Mutating a minibinder against a CinA C-terminal domain-containing protein

Target, the CinA C-terminal domain-containing protein: MLDVPAALIAQMGSVSEEVAGAMATGALGSSNAHVAVSTTGIAGPTGAVPGKPVGTVCFGWANADTVHTERLVFSGDRRAVREQTVIHALQGLLRFIN

Starting minibinder: QIIREFSGSTLTIRIIVNEDGDRFTRIFMLRFPGSRKKVKEGMEEFIEFLRENRDEDYDEEELLALLYQYMLKKLEEEDD

Predicted starting complex, target first:
Amino acid sequence: MLDVPAALIAQMGSVSEEVAGAMATGALGSSNAHVAVSTTGIAGPTGAVPGKPVGTVCFGWANADTVHTERLVFSGDRRAVREQTVIHALQGLLRFIN
Amino acid sequence: QIIREFSGSTLTIRIIVNEDGDRFTRIFMLRFPGSRKKVKEGMEEFIEFLRENRDEDYDEEELLALLYQYMLKKLEEEDD
Repeated sequence: MLDVPAALIAQMGSVSEEVAGAMATGALGSSNAHVAVSTTGIAGPTGAVPGKPVGTVCFGWANADTVHTERLVFSGDRRAVREQTVIHALQGLLRFIN
Repeated sequence: QIIREFSGSTLTIRIIVNEDGDRFTRIFMLRFPGSRKKVKEGMEEFIEFLRENRDEDYDEEELLALLYQYMLKKLEEEDD
């Protein structure tokens, strides 16, 4: 458990920048990690909700000093969405390794 | 749902994975030694490997193992 408030998930949905940021921060707090990145997304082929089409992925990056979040919509099928997600997550993580 | 970890004396990588039908969550947590340059170089090389191998379908355990190997390799290299 990453101590993400259930109310936040209910309010914003599990695929949200707010939840992604909370997960990244919670991962640092529950571990001895120097950096963390969270990704939460809708890979499809279904699962879209209003305002969040298939391909929507939210990111949270955290280290001891800061937290940054981002929302993107990737194209392609389920595999392509998942692949683009891991590449983007690790690429972004480089900026948080001080 | 799934927690995987690769850990040695200087490098630890943990991943938490939860997939539920159309949705997925992944969380990477890294603990590494003081040499930030080599850590970044290893990760950069792994990212390039992923970009060059887009036709491959890696599961999360395979991705974690490969990431760990790329980072560990750089950490074990002698400085130029």

All structures and binding effects described here came from computation, and none was measured.

Round 1. The binder mutations I16T/E19F left predicted binding about level with the start, which remained the running best. Binder E19, in a loop, had formed salt bridges with target R78 and R82, whereas F19 found no lasting partner. T16 gave up a marginal contact with target L2. The salt bridges therefore appeared dispensable.

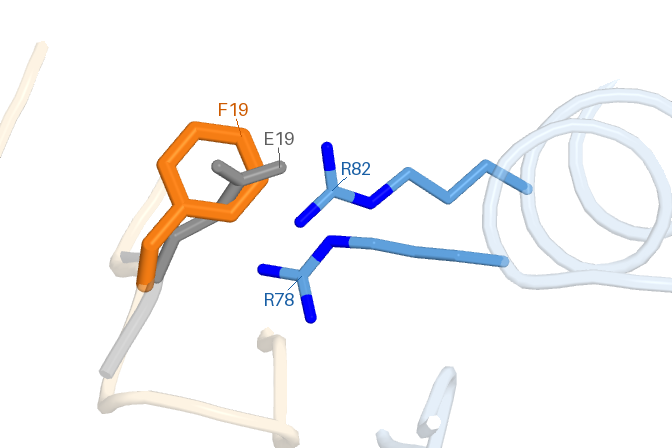
E19F beside target R78 and R82, with the old side chain in gray, the new one in orange and target residues in blue. The close-ups each come from a single predicted structure, whose polar contacts are dashed; the text follows the consensus of the predictions, so the two can differ.

Round 2. R26F/M29R/R36F was predicted to impair binding severely. On binder strand 3, F26 kept the backbone pairing with target T39, while R29 traded methionine's contact with target A27 for new ones, including hydrogen bonds to S30 and S31. In binder helix 1, F36 lost arginine's hold on target N98. Placing a charge among the target's alanines may have been costly, but no mutation was tested alone.

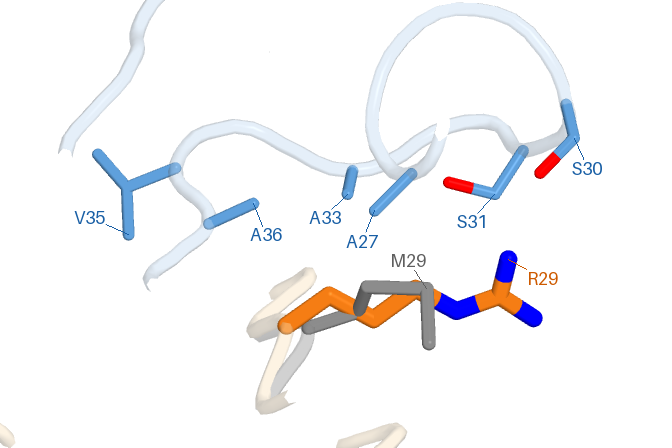
M29R with target A27, S30, S31, A33, V35 and A36.

Round 3. With R23V/F32L, the ranking hardly moved. Binder V23 still touched target V15 but could not reproduce arginine's hydrogen bonds to target S14 and G47. Binder L32 retained the backbone bond to target H34 and the contact with I97, losing the ring's packing against H34 and V35. Smaller nonpolar side chains seemed tolerable at both sites, though neither was kept.

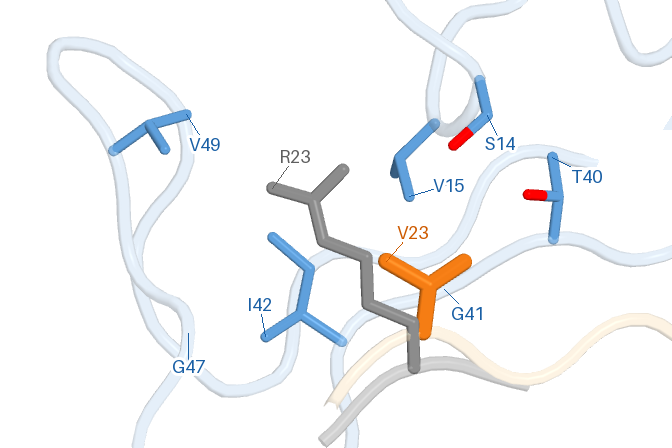
R23V with target S14, V15, T40, G41, I42, G47 and V49.

Round 4. L30M/K40R was expected neither to help nor to hurt. Binder M30 preserved the backbone pairing with target H34 and V35, its side chain meeting V35 and I97 in place of L93. Binder R40, like lysine, lay against target L94 and I97 and hydrogen-bonded to the I97 backbone. Each swap conserved the side chain's character, which probably explained the tie.

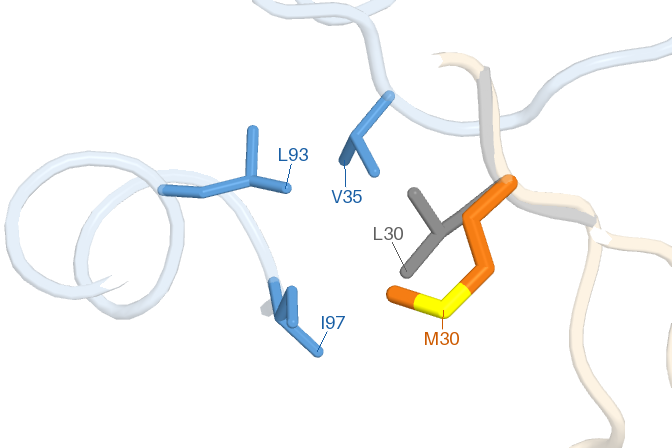
L30M with target V35, L93 and I97.

Round 5. R51K/R54P ranked alongside the running best. In binder helix 1, K51 stayed against target I87 but lost the hydrogen bond to Q91. In the following loop, P54 kept the backbone bond to target R79 and let go of E83. Neither arginine side chain looked essential.

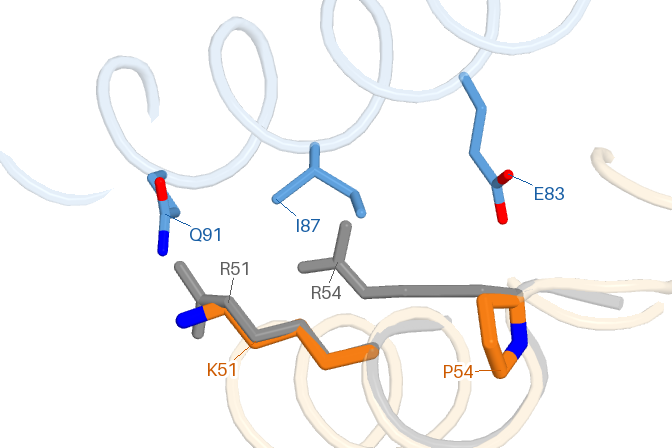
R51K/R54P with target E83, I87 and Q91.

Round 6. Predicted binding was essentially unchanged by R26W/L30S. Binder W26 removed a positive charge near target R82 and spread its ring across target T39, T85, V86 and A89. Binder S30 held its backbone pairing but no longer reached target L93. A gain at one site may have offset a loss at the other, or both may have mattered little.

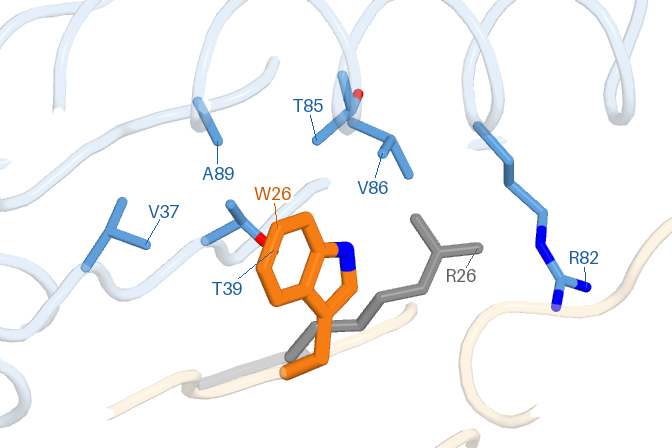
R26W with target V37, T39, R82, T85, V86 and A89.

Round 7. R31E/F32Y made no appreciable difference to the ranking. Despite the charge reversal, binder E31 rested against target N32 as arginine had. Binder Y32 maintained contact with target H34 and I97, though not V35. The end of strand 3 and the adjoining loop apparently accommodated both the acid and the added hydroxyl.

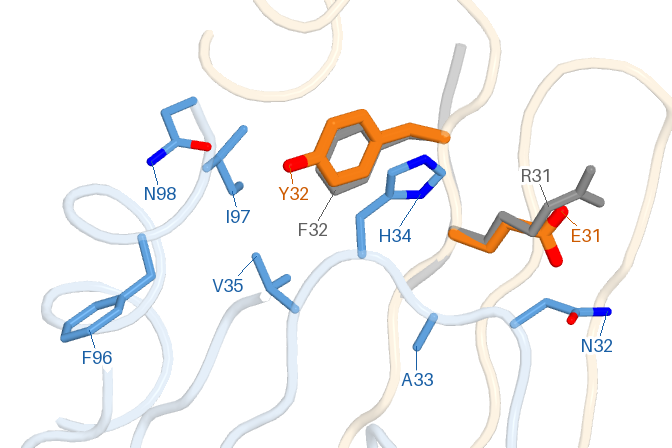
R31E/F32Y with target N32, A33, H34, V35, F96, I97 and N98.

Round 8. I27E/R31L/E60D came out about even with the running best. Binder E27 still met target M23 and S38, perhaps through the nonpolar stem of glutamate, but lost L2. Binder L31 leaned on target H34 instead of N32. In helix 2, D60 only grazed target R82, as E60 had.

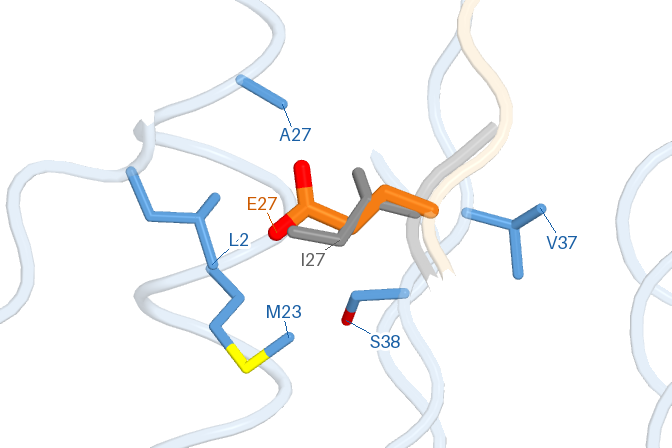
I27E with target L2, M23, A27, V37 and S38.

Round 9. F24M/K40M/N53Q was predicted to diminish binding. The ring of binder F24 had nestled among target G41, A43, V57, R82 and T85; methionine kept the backbone pairing but lost the packing against G41 and V57. Binder M40 lacked lysine's hydrogen bond to the target I97 backbone, and Q53 remained at the fringe of target E83. Poorer filling of the ring's site and the missing bond were both plausible causes.

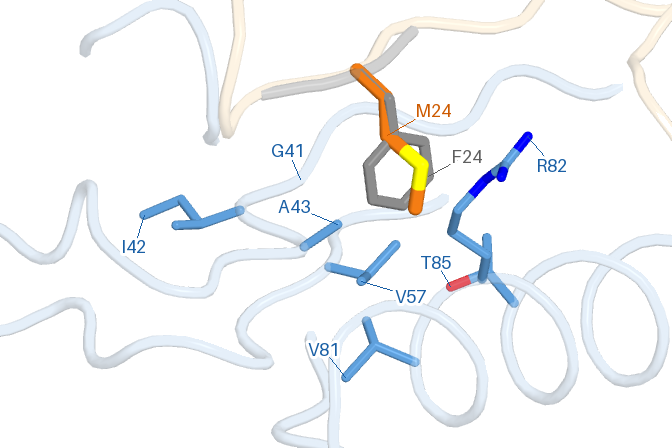
F24M with target G41, I42, A43, V57, V81, R82 and T85.

Round 10. E19D/L30Q/R31G ranked far lower than the running best. The shorter binder D19 retained the salt bridge to target R82 but not R78. Binder Q30 lost the hydrophobic contact with target L93, and G31 had no side chain to offer target N32. Since round 6 had given up that L93 contact without a net penalty, it seemed an incomplete explanation. Glycine's flexibility may also have loosened the end of the strand.

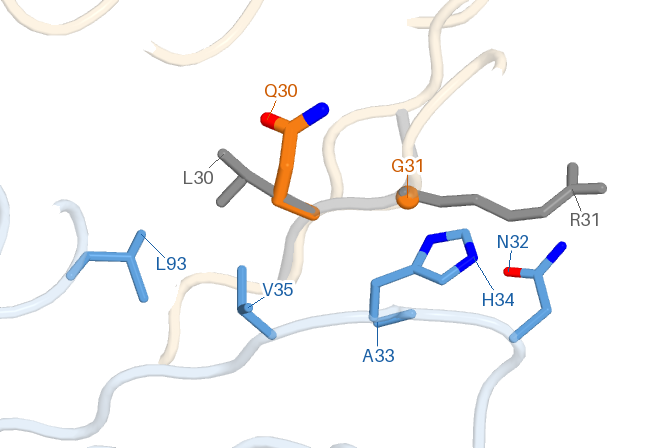
L30Q/R31G with target N32, A33, H34, V35 and L93.

Round 11. F28M/I47L/R51A had little predicted effect on binding. Binder M28 stayed paired with the target V37 backbone while its side chain moved from V37 and V86 to L90. Along the target helix, binder L47 exchanged L94 for I87, and A51 fell out of contact altogether. This largely nonpolar surface seemed to accept more than one packing arrangement.

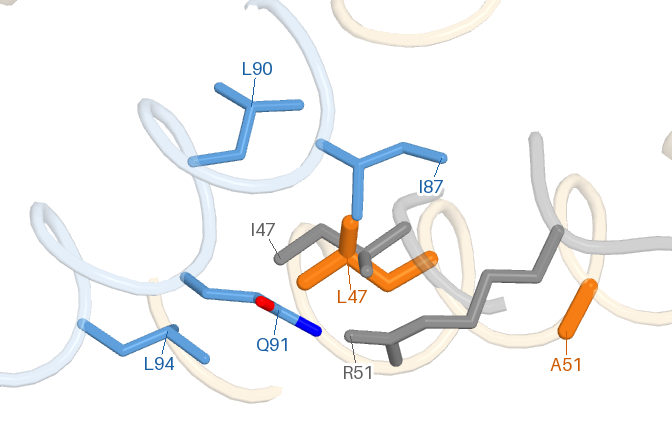
I47L/R51A with target I87, L90, Q91 and L94.

Round 12. R14F/L30Y was expected to hurt badly. On binder strand 2, F14 met target M1, whereas arginine had only brushed S31. Binder Y30 preserved the backbone pairing and the contact with target L93, and added packing against V35. Elsewhere, binder R23 lost target I42 and binder R26 lost a hydrogen bond to T39, but the same losses had accompanied a tie in round 4. The contacts did not explain so large a drop.

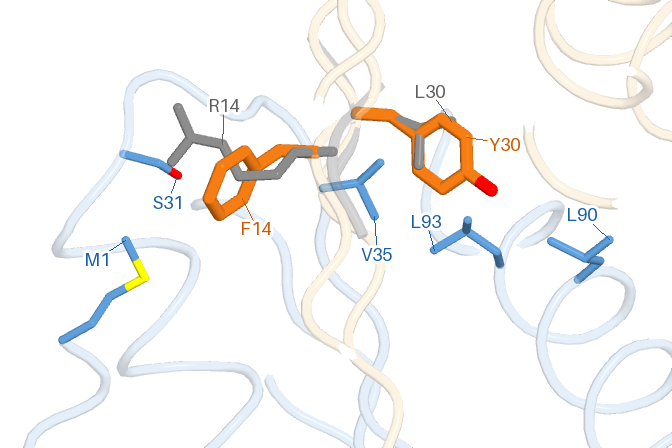
R14F/L30Y with target M1, S31, V35, L90 and L93.

Round 13. V17A/R31E was predicted to improve binding and became the running best. Binder position 17, on strand 2, had no persistent target contact with either side chain, and E31 kept the contact with target N32. Nearby, binder F28 gained packing against target L93, and binder L30 against V35, while some contacts earlier in the strand lapsed. Because R31E had also appeared in the tie of round 7, an indirect effect of V17A was possible, but the credit could not be assigned.

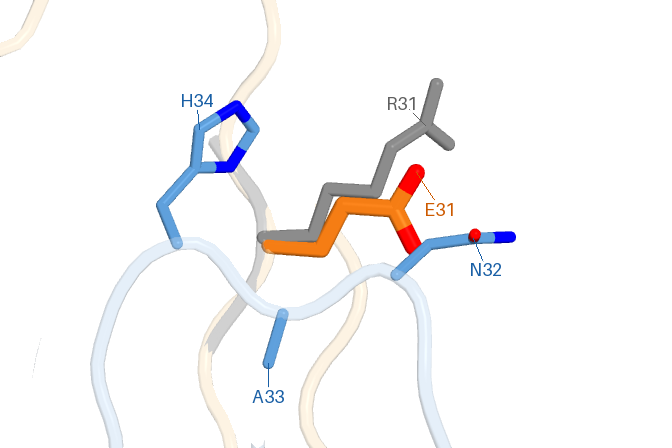
R31E with target N32, A33 and H34.

Round 14. Added to the new running best, R14M/F24N/E56D ranked far worse. The binder shifted, and M14 on strand 2 took up backbone pairing with target V35 and V37, previously partners of strand 3. Binder N24 held none of phenylalanine's contacts, neighboring D22 lost its backbone bonds to target A43 and G44, and binder D56 lost the bond to target R79. Together with round 9, this suggested that F24 anchored the pose, although neither round isolated it.

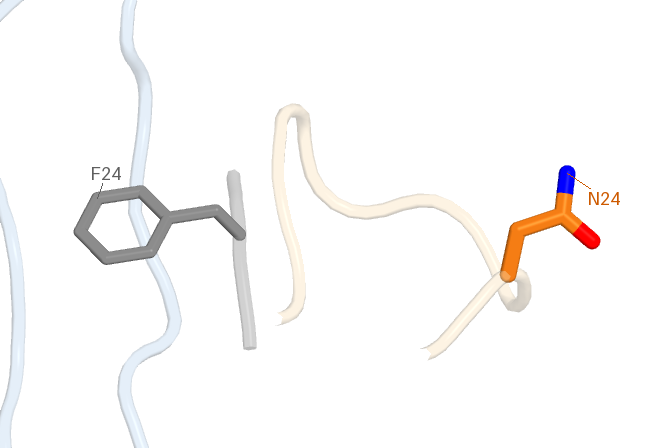
F24N, with the old binder laid onto the new pose and no target residue near enough to be drawn.

Round 15. F6K/R54S/E60A was predicted to boost binding and was carried forward as the running best. Binder S54 kept the backbone bond to target R79 but dropped the contact with E83. Binder positions 6, on strand 1, and 60, in helix 2, had no stable target contact before or after. Binder R23, F24 and R26 regained interactions with target I42, R82 and T39, respectively, as some packing elsewhere was lost. The benefit may have been indirect, since the mutated side chains offered no clear reason for it.

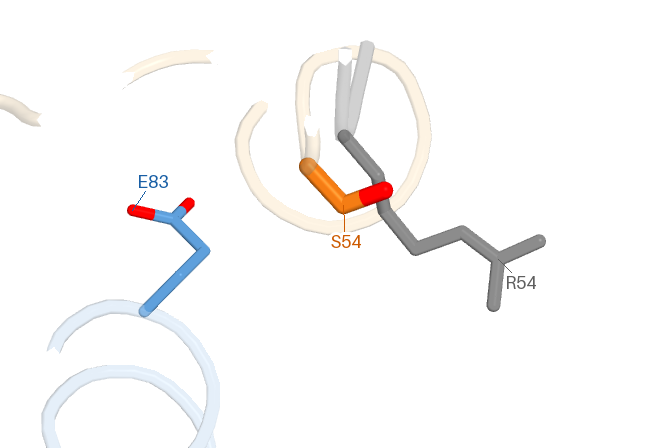
R54S with target E83.

Round 16. L30Q/F32L ranked lower than the running best. Binder Q30 again maintained the backbone pairing while losing target L93, whereas L32 reproduced phenylalanine's contacts with target H34, V35 and I97. F32L had been tolerated in round 3, and both designs containing L30Q had fallen, so a polar amide at this hydrophobic patch was the likelier cause.

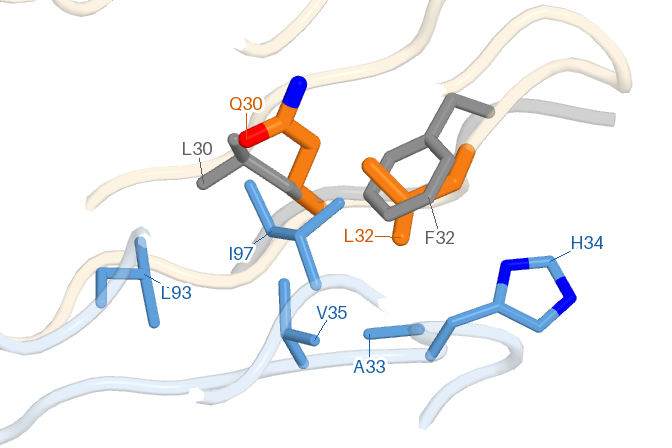
L30Q/F32L with target A33, H34, V35, L93 and I97.

Round 17. E19D/L30F/Y58R left predicted binding about the same and was not kept. Binder D19 held the salt bridge to target R82 and added a backbone bond to R78. Binder F30 lay against target V35 and L93, and R58, in a binder loop, formed a salt bridge with target E83. The extra interactions brought no net gain. Tolerance of phenylalanine hinted that the trouble in round 12 lay with tyrosine's hydroxyl or with R14F.

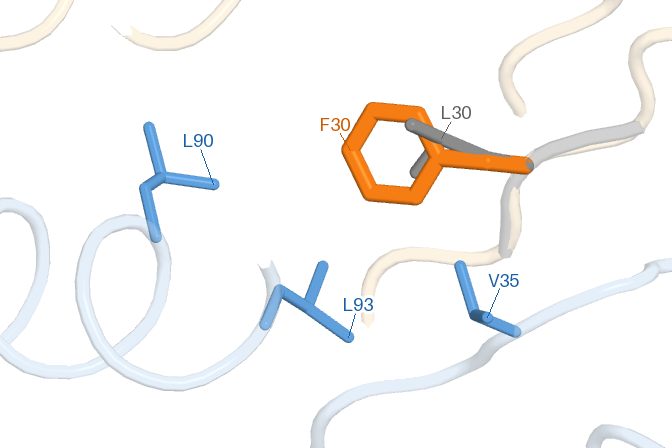
L30F with target V35, L90 and L93.

The best design overall came from round 15. It carried F6K/V17A/R31E/R54S/E60A and ranked far higher than the start, with a confidently predicted interface.

Final minibinder: QIIREKSGSTLTIRIIANEDGDRFTRIFMLEFPGSRKKVKEGMEEFIEFLRENSDEDYDAEELLALLYQYMLKKLEEEDD

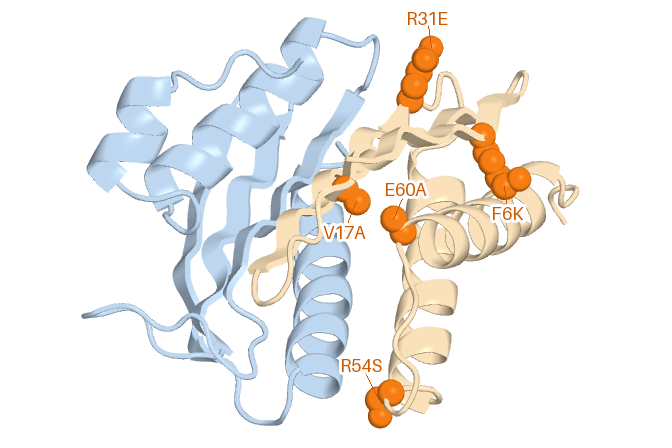
The whole final complex, with the target in pale blue, the binder in pale orange and the side chains that differ from the start as orange spheres.

The predictions favored a binder that extended the target's sheet, with the backbones of binder D22, F24, R26, F28 and L30 pairing along the target from G44 back to H34. Among the binder's side chains, they favored phenylalanine at 24, filling the site by target G41, A43, V57 and T85, and a nonpolar residue at 30, where leucine, methionine and phenylalanine all served. Binder I27 and M29 covered target L2, M23 and A27. Binder F32 and the helix 1 residues V39, M43, F46, I47 and L50 supplied a hydrophobic face for the target surface from V86 to I97, though most of that face was never varied.

The mutations to avoid, all judged in combinations, were methionine or asparagine at binder position 24, glutamine or tyrosine at 30, glycine at 31, and the set R26F/M29R/R36F. Both designs that replaced binder R14 also ranked far lower. Salt bridges from the binder's loops could be lost or added with little predicted effect. Overall, the predictions favored preserving the paired strand and its hydrophobic side chains while varying positions at the edge of the interface or away from it.